# Antibody Fv design against a DNA topoisomerase type IA zinc finger domain-containing protein

The binder covered a surface of this zinc finger protein made mostly of loops and short strands. A loop bearing adjacent lysine and tyrosine residues lay between a hydrophobic patch near the N-terminus and a mixed aromatic and polar face. All structures and binding outcomes described here were computed, and none was measured experimentally.

Target sequence: MPDLCVHCGMFATVFNKEDQPVCMRCREKNPKRYVCSKCKSLMTIRKGKYGSFWGCSGYPMCDNSVSIKQALMKERNKTNIK

Starting Fv: VH: EVQLVQSGAEVKKPGSSVKVSCKASGGTFSSYIYSWVRQAPGQGLEWMGGIIPKWDLLNYAQKFQGRVTITADESTSTAYMELSSLRSEDTAVYYCARDSVYPDDNKESWGQGTLVTVSS VL: NFMLTQPHSVSESPGKTVTISCTRSSGNIGDYGVYWYQQRPGSAPTTVIYRDNNRPSGVPDRFSGSIDSSSNSASLTISGLKTEDEADYYCQSVESYIPYEVFGGGTKLTVL

Computed backbone of the complex, before any changes:
């Protein structure tokens, strides 16, 4: 089952120490840390209908979510992508 | 508690278009998966396409590619499906369905359905 | 692209157990989650099983789901069958990272 690598967006083959999907090239990188833009709780990898995504640890009180692709695009551009 | 309310039944001529609305209540509108599914008389369920507004993610079933347009309007909490170049075989009940992106103990909520009849 | 195959119909007596199968043509069925929907005549579908074997609130525990990886199939099992269970049942599965959903052809359950 292909998830996207949280570091590079290629297909992941393993999970790191924090259960984040990573490819073989990225398996030794430090786990990603994201703060929720709405409630400031940590974002965590969750398993959704179509695969893994960044969900807010404040769920269900906060239902913010970010796809792995969106998170990478925002990081690359250094701007919020809406 | 979650409700999806669809627009009313329509009668259309071949070659025309129909746009069905699906107004959602409860939760943050853009944070859900909205799917469009149709059912011809006496037939099974057929997925047409889906959208996740929060993620800017949209896809269509190959059968409908080029004829279907799915959109979402956060300001009115409404998802739309437009089907163009209608044929008699497009006569069906059209459903919208909503899933949370979070797969906890929750679930699809289905609209009541919109009958679209295509006849000369 | 994949297909889901269900039997066209099944029947069983009240109080008995019925199992409806759903076989996926390609890709491992256990990798994507399987959903089951009940549809009574004239009504919209409702979810009875999500993600293989989970029941939404309000669905009786006599409804259960399972996966058999060796046959690449899912099953919906209804025990203690009641006349109100008479309906059409659809399985559904998906692909990864984009919206893409496939329904099985549906199974008409008759309770005799």
């Amino acid at each position: 089952m292909p998830d996207l690598c949280v570091h590079c967006g290629m297909f992941a083959t393993v999970f790191n120490k924090e259960d984040q999907p990573v490819c073989m090239r990225c398996r030794e990188k430090n786990p990603k840390r994201y703060v929720c833009s709405k409630c400031k709780s940590l974002m965590t990898i969750r398993k959704g209908k179509y695969g893994s995504f960044w969900g807010c640890s404040g769920y269900p009180m906060c239902d913010n979510s970010v796809s792995i692709k969106q998170a990478l695009m925002k990081e690359r551009n250094k701007t919020n992508i809406k | 508690e979650v409700q999806l309310v669809q627009s009313g039944a329509e009668v259309k001529k071949p070659g025309s278009s129909v746009k069905v609305s699906c107004k959602a209540s409860g939760g943050t509108f853009s944070s859900y998966i909205y799917s469009w599914v149709r059912q011809a008389p006496g037939q099974g369920l057929e997925w047409m396409g889906g959208i996740i507004p929060k993620w800017d993610l949209l896809n269509y079933a190959q059968k409908f590619q080029g004829r279907v347009t799915i959109t979402a309007d956060e300001s009115t909490s409404t998802a739309y499906m437009e089907l163009s170049s209608l044929r008699s075989e497009d006569t069906a009940v059209y459903y919208c369905a909503r899933d949370s992106v979070y797969p906890d103990d929750n679930k699809e909520s289905w609209g009541q359905g919109t009958l679209v009849t295509v006849s000369s | 692209n994949f297909m889901l195959t269900q039997p066209h119909s099944v029947s069983e007596s009240p109080g008995k157990t019925v199992t409806i199968s759903c076989t996926r043509s390609s890709g491992n069925i256990g990798d994507y989650g399987v959903y089951w929907y009940q549809q009574r005549p004239g009504s919209a579908p409702t979810t009875v099983i999500y993600r293989d074997n989970n029941r939404p609130s309000g669905v009786p525990d006599r409804f259960s789901g399972s996966i058999d990886s060796s046959s690449n199939s899912a099953s919906l099992t209804i025990s203690g069958l009641k006349t109100e269970d008479e309906a059409d049942y659809y399985c559904q599965s998906v692909e990864s990272y984009i919206p893409y959903e496939v329904f099985g052809g549906g199974t008409k359950l008759t309770v005799l």

Numbering is sequential along each chain. Binder residues are marked VH or VL, and unmarked residues belong to the target.

At the start, Lys49 formed salt bridges with VH Asp99 and VL Glu101, while both chains enclosed Tyr50. VH Tyr102 in CDR-H3 lay against Arg46, Phe53, Gly55, Tyr59 and Asp63, and VH Trp55 in CDR-H2 covered Phe53 and Ser65 through Ser67. Each variant was compared with its parent, the best design up to that point.

## Variant 1

VH Trp55Tyr/VL Tyr97Met underperformed the starting design by a wide margin in silico. The tryptophan had supplied broad packing and a hydrogen bond to Ser65, and the CDR-L3 tyrosine had rested on Phe11. The variant could not be placed reliably, so contacts could not explain the loss.

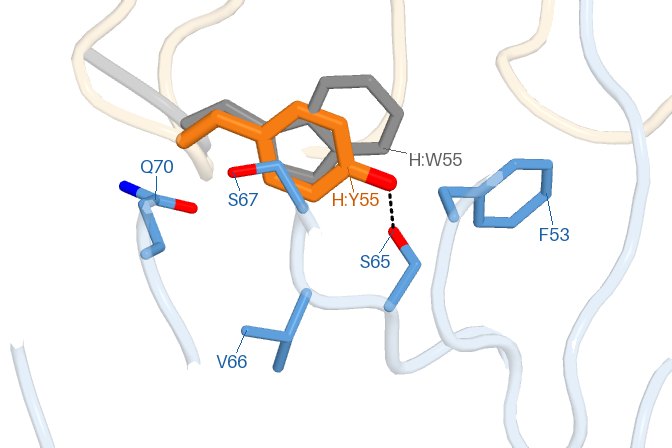
VH Trp55Tyr is shown near target Phe53 and Ser65, with the old side chain gray, the new one orange and target residues blue. The close-ups each come from a single predicted structure, whose polar contacts are dashed; the text goes by what most predictions agree on, which may be fewer bonds.

## Variant 2

VH Ser35Asp/VH Tyr102Val/VL Tyr100Glu came out far behind in the prediction. VH Tyr102 had hydrogen-bonded to the backbones of Cys56 and Asn64, while the other two residues only grazed Tyr50. No dependable binding geometry emerged. Losing the ring or adding two acids near Tyr50 could each have been costly.

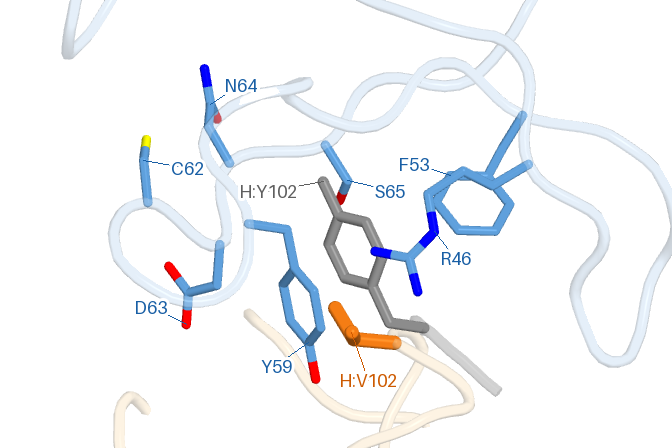
VH Tyr102Val is shown with target Arg46, Phe53 and Tyr59.

## Variant 3

With VH Lys54Glu/VL Tyr35Asn, the design underperformed badly in silico. VH Lys54 had sat near the like-charged Lys38, making an acid chemically plausible, but it had also hydrogen-bonded to Asn64. VL Tyr35 had leaned against Lys49. The new complex was too uncertain to reveal which change mattered.

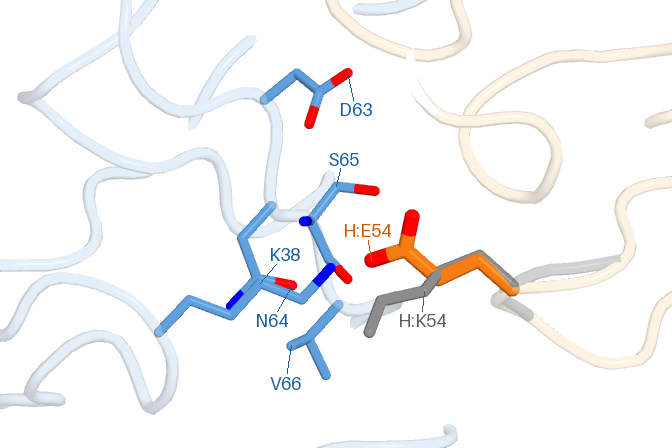
VH Lys54Glu is overlaid on the parent's pose near target Lys38 and Asn64.

## Variant 4

VL Ser96Leu came out ahead in the prediction and became the parent. The CDR-L3 serine had packed against Pro2, whereas leucine reached both Pro2 and Tyr50. The larger nonpolar side chain probably helped by filling space between the target's N-terminus and its central loop.

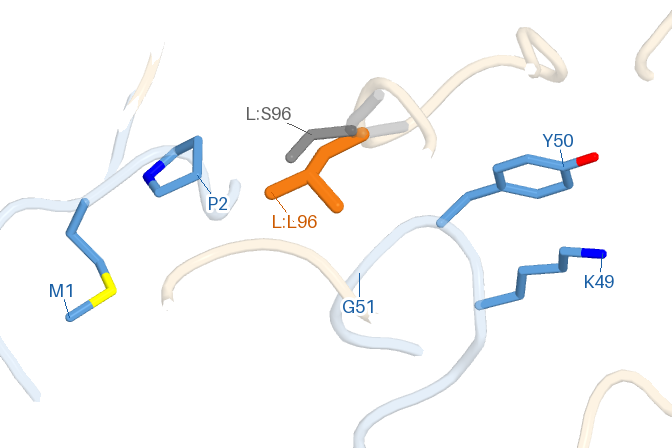
VL Ser96Leu is shown with target Pro2 and Tyr50.

## Variant 5

VL Tyr97Met/VL Ile98Trp/VL Glu101Trp fell far behind in the prediction. In the parent, VL Tyr97 had contacted Leu4 and Phe11, VL Ile98 had brushed Tyr50, and VL Glu101 had bonded to both Lys49 and Tyr50. Removing that acid while adding two bulky rings may have disrupted the site, although no trustworthy pose was available to check.

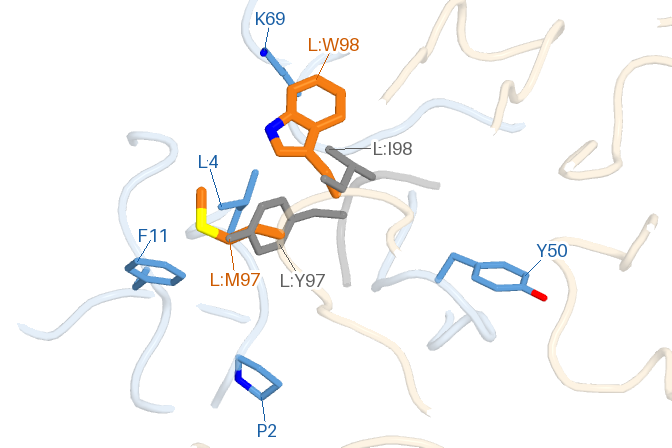
VL Tyr97Met/VL Ile98Trp is shown with target Leu4, Phe11 and Tyr50.

## Variant 6

VH Lys54Asn/VL Leu96Pro/VL Pro99Ile underperformed in silico. VH Asn54 still bonded to Asn64 and VL Ile99 still met Tyr50, but VL Pro96 gave up the leucine's packing. Contacts from VH Ile52 to Tyr50, VL Gln92 to Lys49 and VL Tyr97 to Leu4 also disappeared. Relocating a proline may have reshaped CDR-L3, outweighing new CDR-H1 contacts with Asp63 and Asn64.

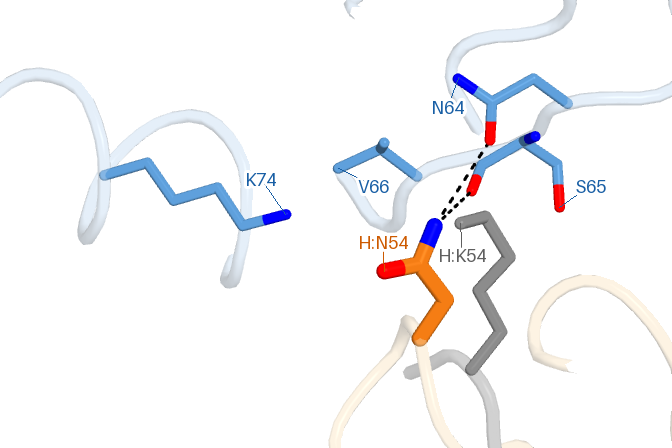
VH Lys54Asn is shown beside target Asn64 and Ser65.

## Variant 7

VH Trp55Gln/VL Ile98Val was about level in the prediction and was not kept. Glutamine lost Phe53 but preserved the Ser65 hydrogen bond and the packing along Ser65 through Ser67. Valine, like isoleucine, hardly reached Tyr50. Gains elsewhere, including a bond from VH Asp105 to Tyr59, may have offset losses such as the VH Asp99 salt bridge.

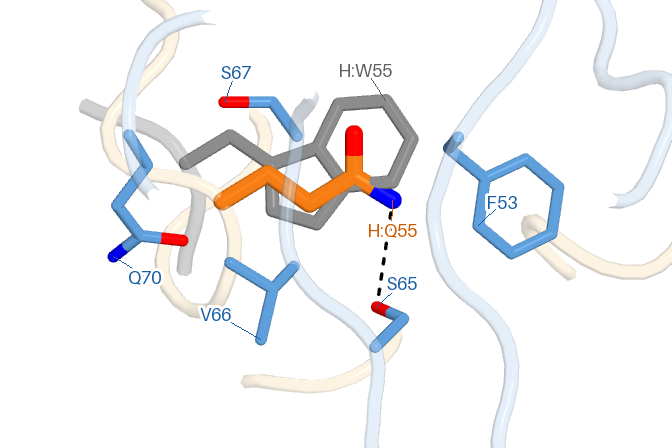
VH Trp55Gln is shown with target Phe53, Ser65 and Ser67.

## Variant 8

The prediction put VH Trp55Leu/VH Tyr102His/VL Tyr35Asp far behind the parent. Leucine lost Phe53 and could not hydrogen-bond to Ser65. The smaller histidine ring no longer reached Arg46 or Gly55, and aspartate scarcely met Lys49. Packing thinned at all three sites, so no single mutation could be blamed.

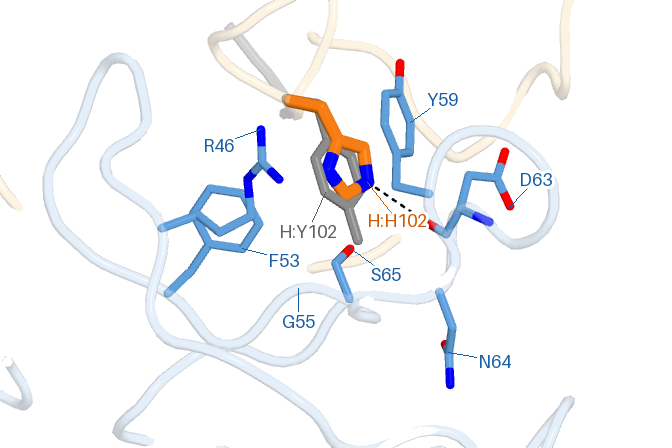
VH Tyr102His is shown among target Arg46, Phe53, Gly55 and Tyr59.

## Variant 9

On its own, VH Tyr102Met underperformed in silico. Methionine still lay against Arg46, Phe53, Gly55 and Tyr59, but lost Asp63 and the hydrogen bonds to the Cys56 and Asn64 backbones. A flexible hydrophobic chain was apparently an incomplete substitute for a flat ring.

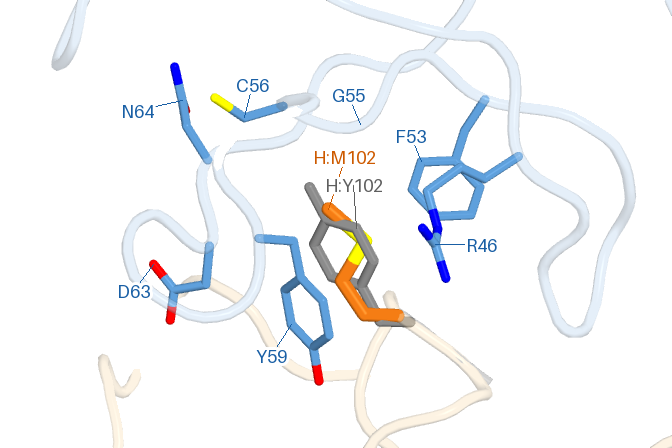
VH Tyr102Met is shown with target Phe53, Cys56, Tyr59 and Asn64.

## Variant 10

VH Tyr102Lys/VL Leu96Met came out far behind in the prediction. Both mutations replaced well-packed residues, and the model found no convincing arrangement for the complex. A positive charge beside Arg46 was a plausible liability, but it was not tested alone.

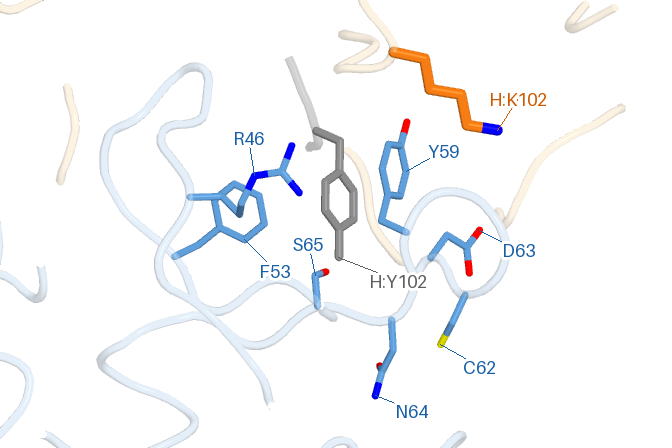
VH Tyr102Lys is overlaid on the parent's pose near target Arg46 and Asp63.

## Variant 11

VH Lys54Asn/VH Asn106Glu/VL Tyr97Phe outperformed the parent in silico, and all three mutations were carried forward. Phenylalanine kept Leu4, Phe11 and the backbone hydrogen bond with Tyr50, and added Pro2 and Asp3. Shedding the hydroxyl may have suited this largely nonpolar patch. VH Asn54 kept only the backbone bond to Gln70 but removed a positive charge near Lys38. VH position 106 had no persistent contact before or after. The individual contributions remained unresolved.

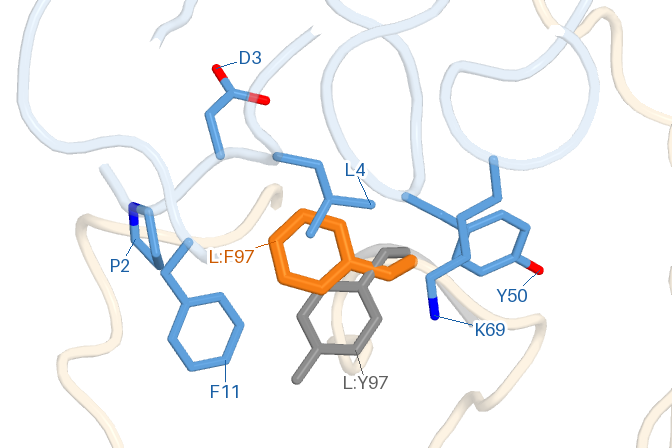
VL Tyr97Phe is shown with target Pro2, Asp3, Leu4 and Phe11.

## Variant 12

VL Gly33Val/VL Ile98Lys came out ahead in the prediction, giving a new parent. In CDR-L1, valine packed against Lys49 where glycine had made no lasting contact, while VL Lys98 remained at the fringe of Tyr50. A hydrogen bond from VL Arg51 to the Gly48 backbone was lost. Better enclosure of Lys49 was a reasonable explanation, though neither mutation was isolated.

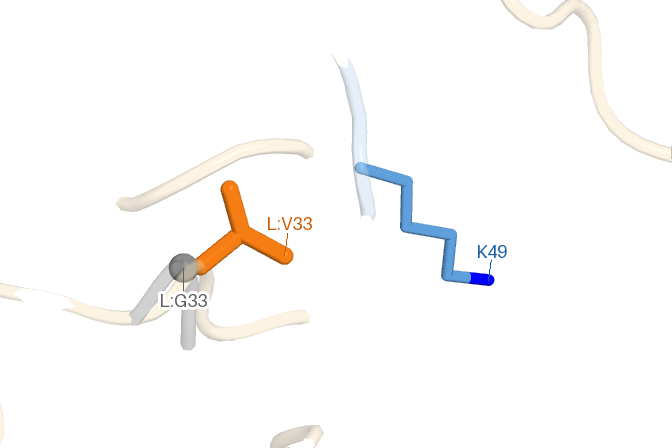
VL Gly33Val is shown beside target Lys49.

## Variant 13

VL Asp31Tyr/VL Lys98Asp made little difference in silico, and the parent stayed. Tyrosine contacted Pro2 just as aspartate had. VL Asp98 formed a new salt bridge with Lys69, but the pair brought no net predicted benefit, perhaps because water competes well for charges at an interface's edge.

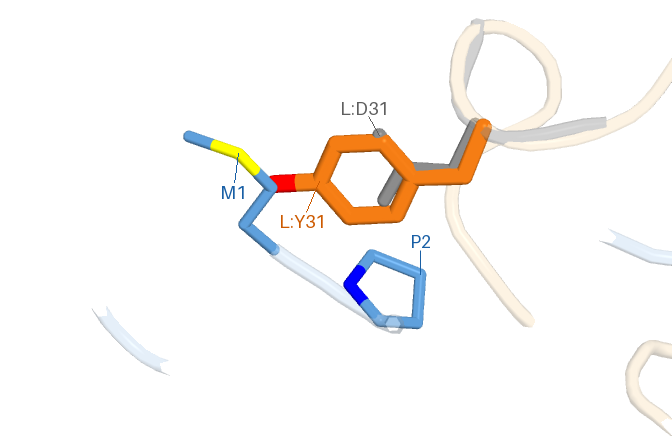
VL Asp31Tyr is shown next to target Met1 and Pro2.

## Variant 14

VH Tyr102Trp/VL Leu96Ile/VL Tyr100Asn underperformed heavily in silico. Tryptophan kept the tyrosine's packing partners but bonded to the backbone of Asp63 instead of Cys56 and Asn64. Isoleucine retained Pro2 and Tyr50 and added Gly51, while asparagine lost a marginal Tyr50 contact. Hydrogen bonds from VH Thr28 and VH Ser31 to Asp63, and from VH Asp105 to Tyr59, vanished. The larger ring may have displaced its neighbours, although the VL mutations could also have contributed.

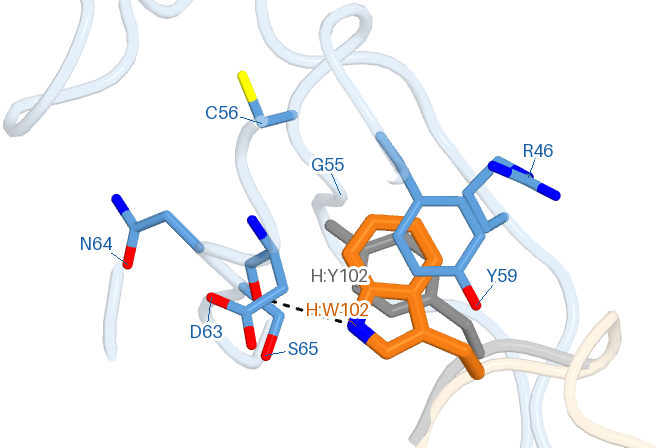
VH Tyr102Trp is shown with target Arg46, Tyr59 and Asp63.

## Variant 15

VH Pro103Leu came out behind in the prediction. Packing moved from Lys47 to Gly48 and Lys49, and VH Asp105 lost its bond to Tyr59. Proline's restricted backbone may have held CDR-H3 in a shape that leucine could not maintain.

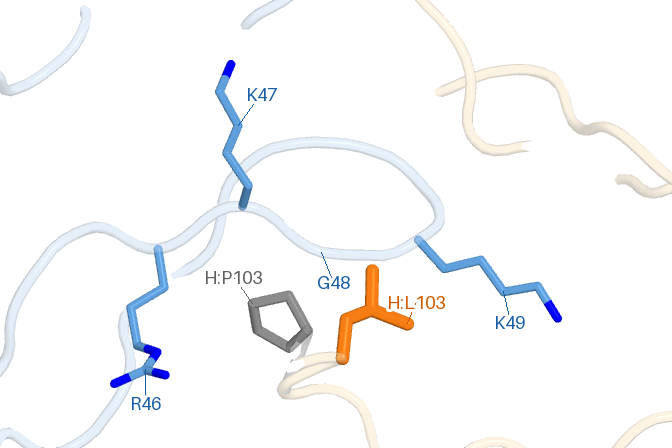
VH Pro103Leu is shown along target Lys47, Gly48 and Lys49.

## Variant 16

VH Asp99Glu/VH Tyr102Phe roughly matched the parent in silico and was not adopted. Glutamate preserved the Lys49 salt bridge. Phenylalanine lost Arg46 and the hydroxyl's hydrogen bonds, but kept the other packing partners and also lay against Asn64 and Ser65. This suggested that the six-membered ring mattered more than its hydroxyl, although compensation by the glutamate could not be excluded.

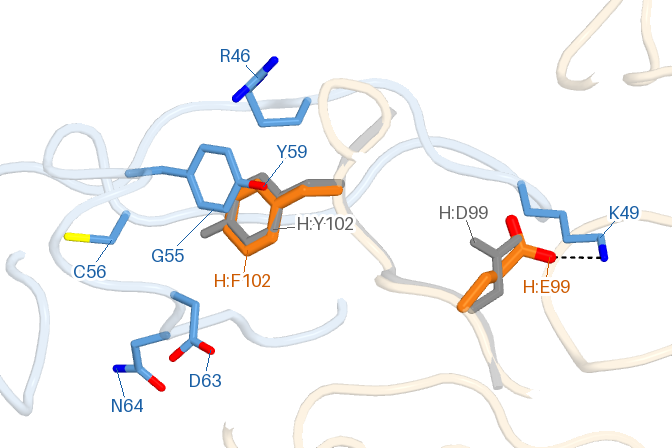
VH Asp99Glu/VH Tyr102Phe is shown with target Lys49, Tyr59 and Asn64.

## Variant 17

VH Asn54Met/VH Asp105Arg finished far behind in the prediction. Methionine exchanged the Gln70 backbone bond for contact with Asn64 and Ser65. Arginine kept the hydrogen bond to Tyr59 and added packing there. However, the binder shifted, and the salt bridges from VH Asp99 to Lys49 and VH Asp104 to Arg46 broke. Reversing a charge in an acidic loop facing basic residues may have been responsible.

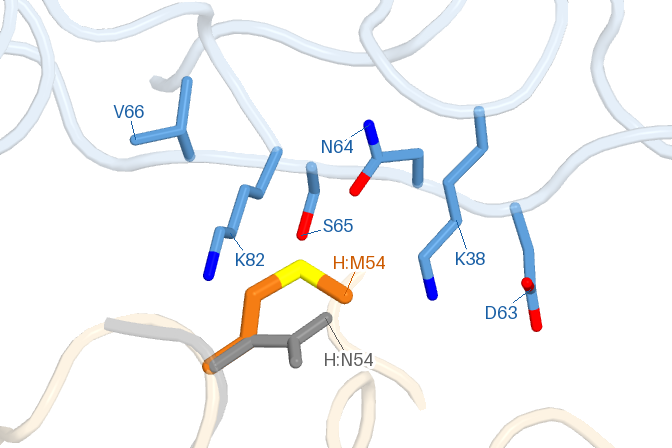
VH Asn54Met is shown near target Asn64 and Ser65.

## The resulting design

The best design was variant 12, which carried VH Lys54Asn/VH Asn106Glu/VL Gly33Val/VL Ser96Leu/VL Tyr97Phe/VL Ile98Lys. It far outperformed the starting Fv in silico, and its interface was modelled with confidence.

Final Fv: VH: EVQLVQSGAEVKKPGSSVKVSCKASGGTFSSYIYSWVRQAPGQGLEWMGGIIPNWDLLNYAQKFQGRVTITADESTSTAYMELSSLRSEDTAVYYCARDSVYPDDEKESWGQGTLVTVSS VL: NFMLTQPHSVSESPGKTVTISCTRSSGNIGDYVVYWYQQRPGSAPTTVIYRDNNRPSGVPDRFSGSIDSSSNSASLTISGLKTEDEADYYCQSVELFKPYEVFGGGTKLTVL

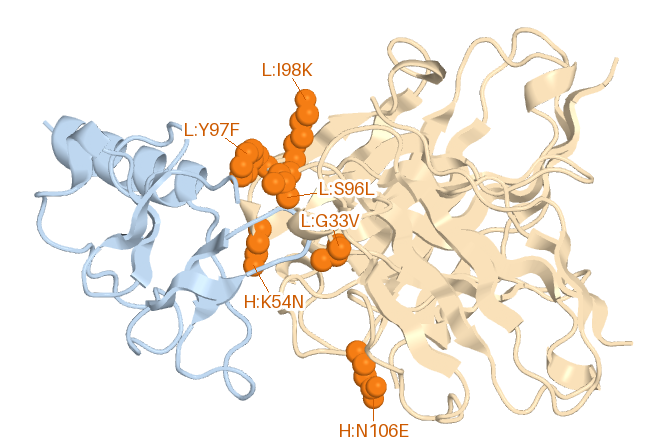
The final complex is shown with the target pale blue, the binder pale orange and side chains that differ from the start as orange spheres.

## What the target wants from a binder

The predictions favored enclosing Lys49 and Tyr50, with acids at VH 99 and VL 101 meeting the lysine's charge. VH Ile33, VH Ile52, VL Val33, VL Tyr35, VL Val94 and VL Pro99 supplied the surrounding packing. Toward the N-terminal patch, leucine at VL 96 was the one improvement shown in isolation, and phenylalanine at VL 97 belonged to a favored combination.

On the other face, the predictions favored tyrosine at VH 102, with phenylalanine apparently tolerated, followed by proline at VH 103 and an acid facing Arg46. VH 55 seemed to need both packing and a hydrogen bond to Ser65, which tryptophan and glutamine each provided. VL 98 accepted varied chemistry.

The predictions argued against methionine at VH 102 and leucine at VH 103. With less certainty, because the mutations came in groups, they also disfavored valine, histidine, lysine or tryptophan at VH 102, removing the rings at VL 35 or VL 97, and replacing the acids at VL 101 or VH 105.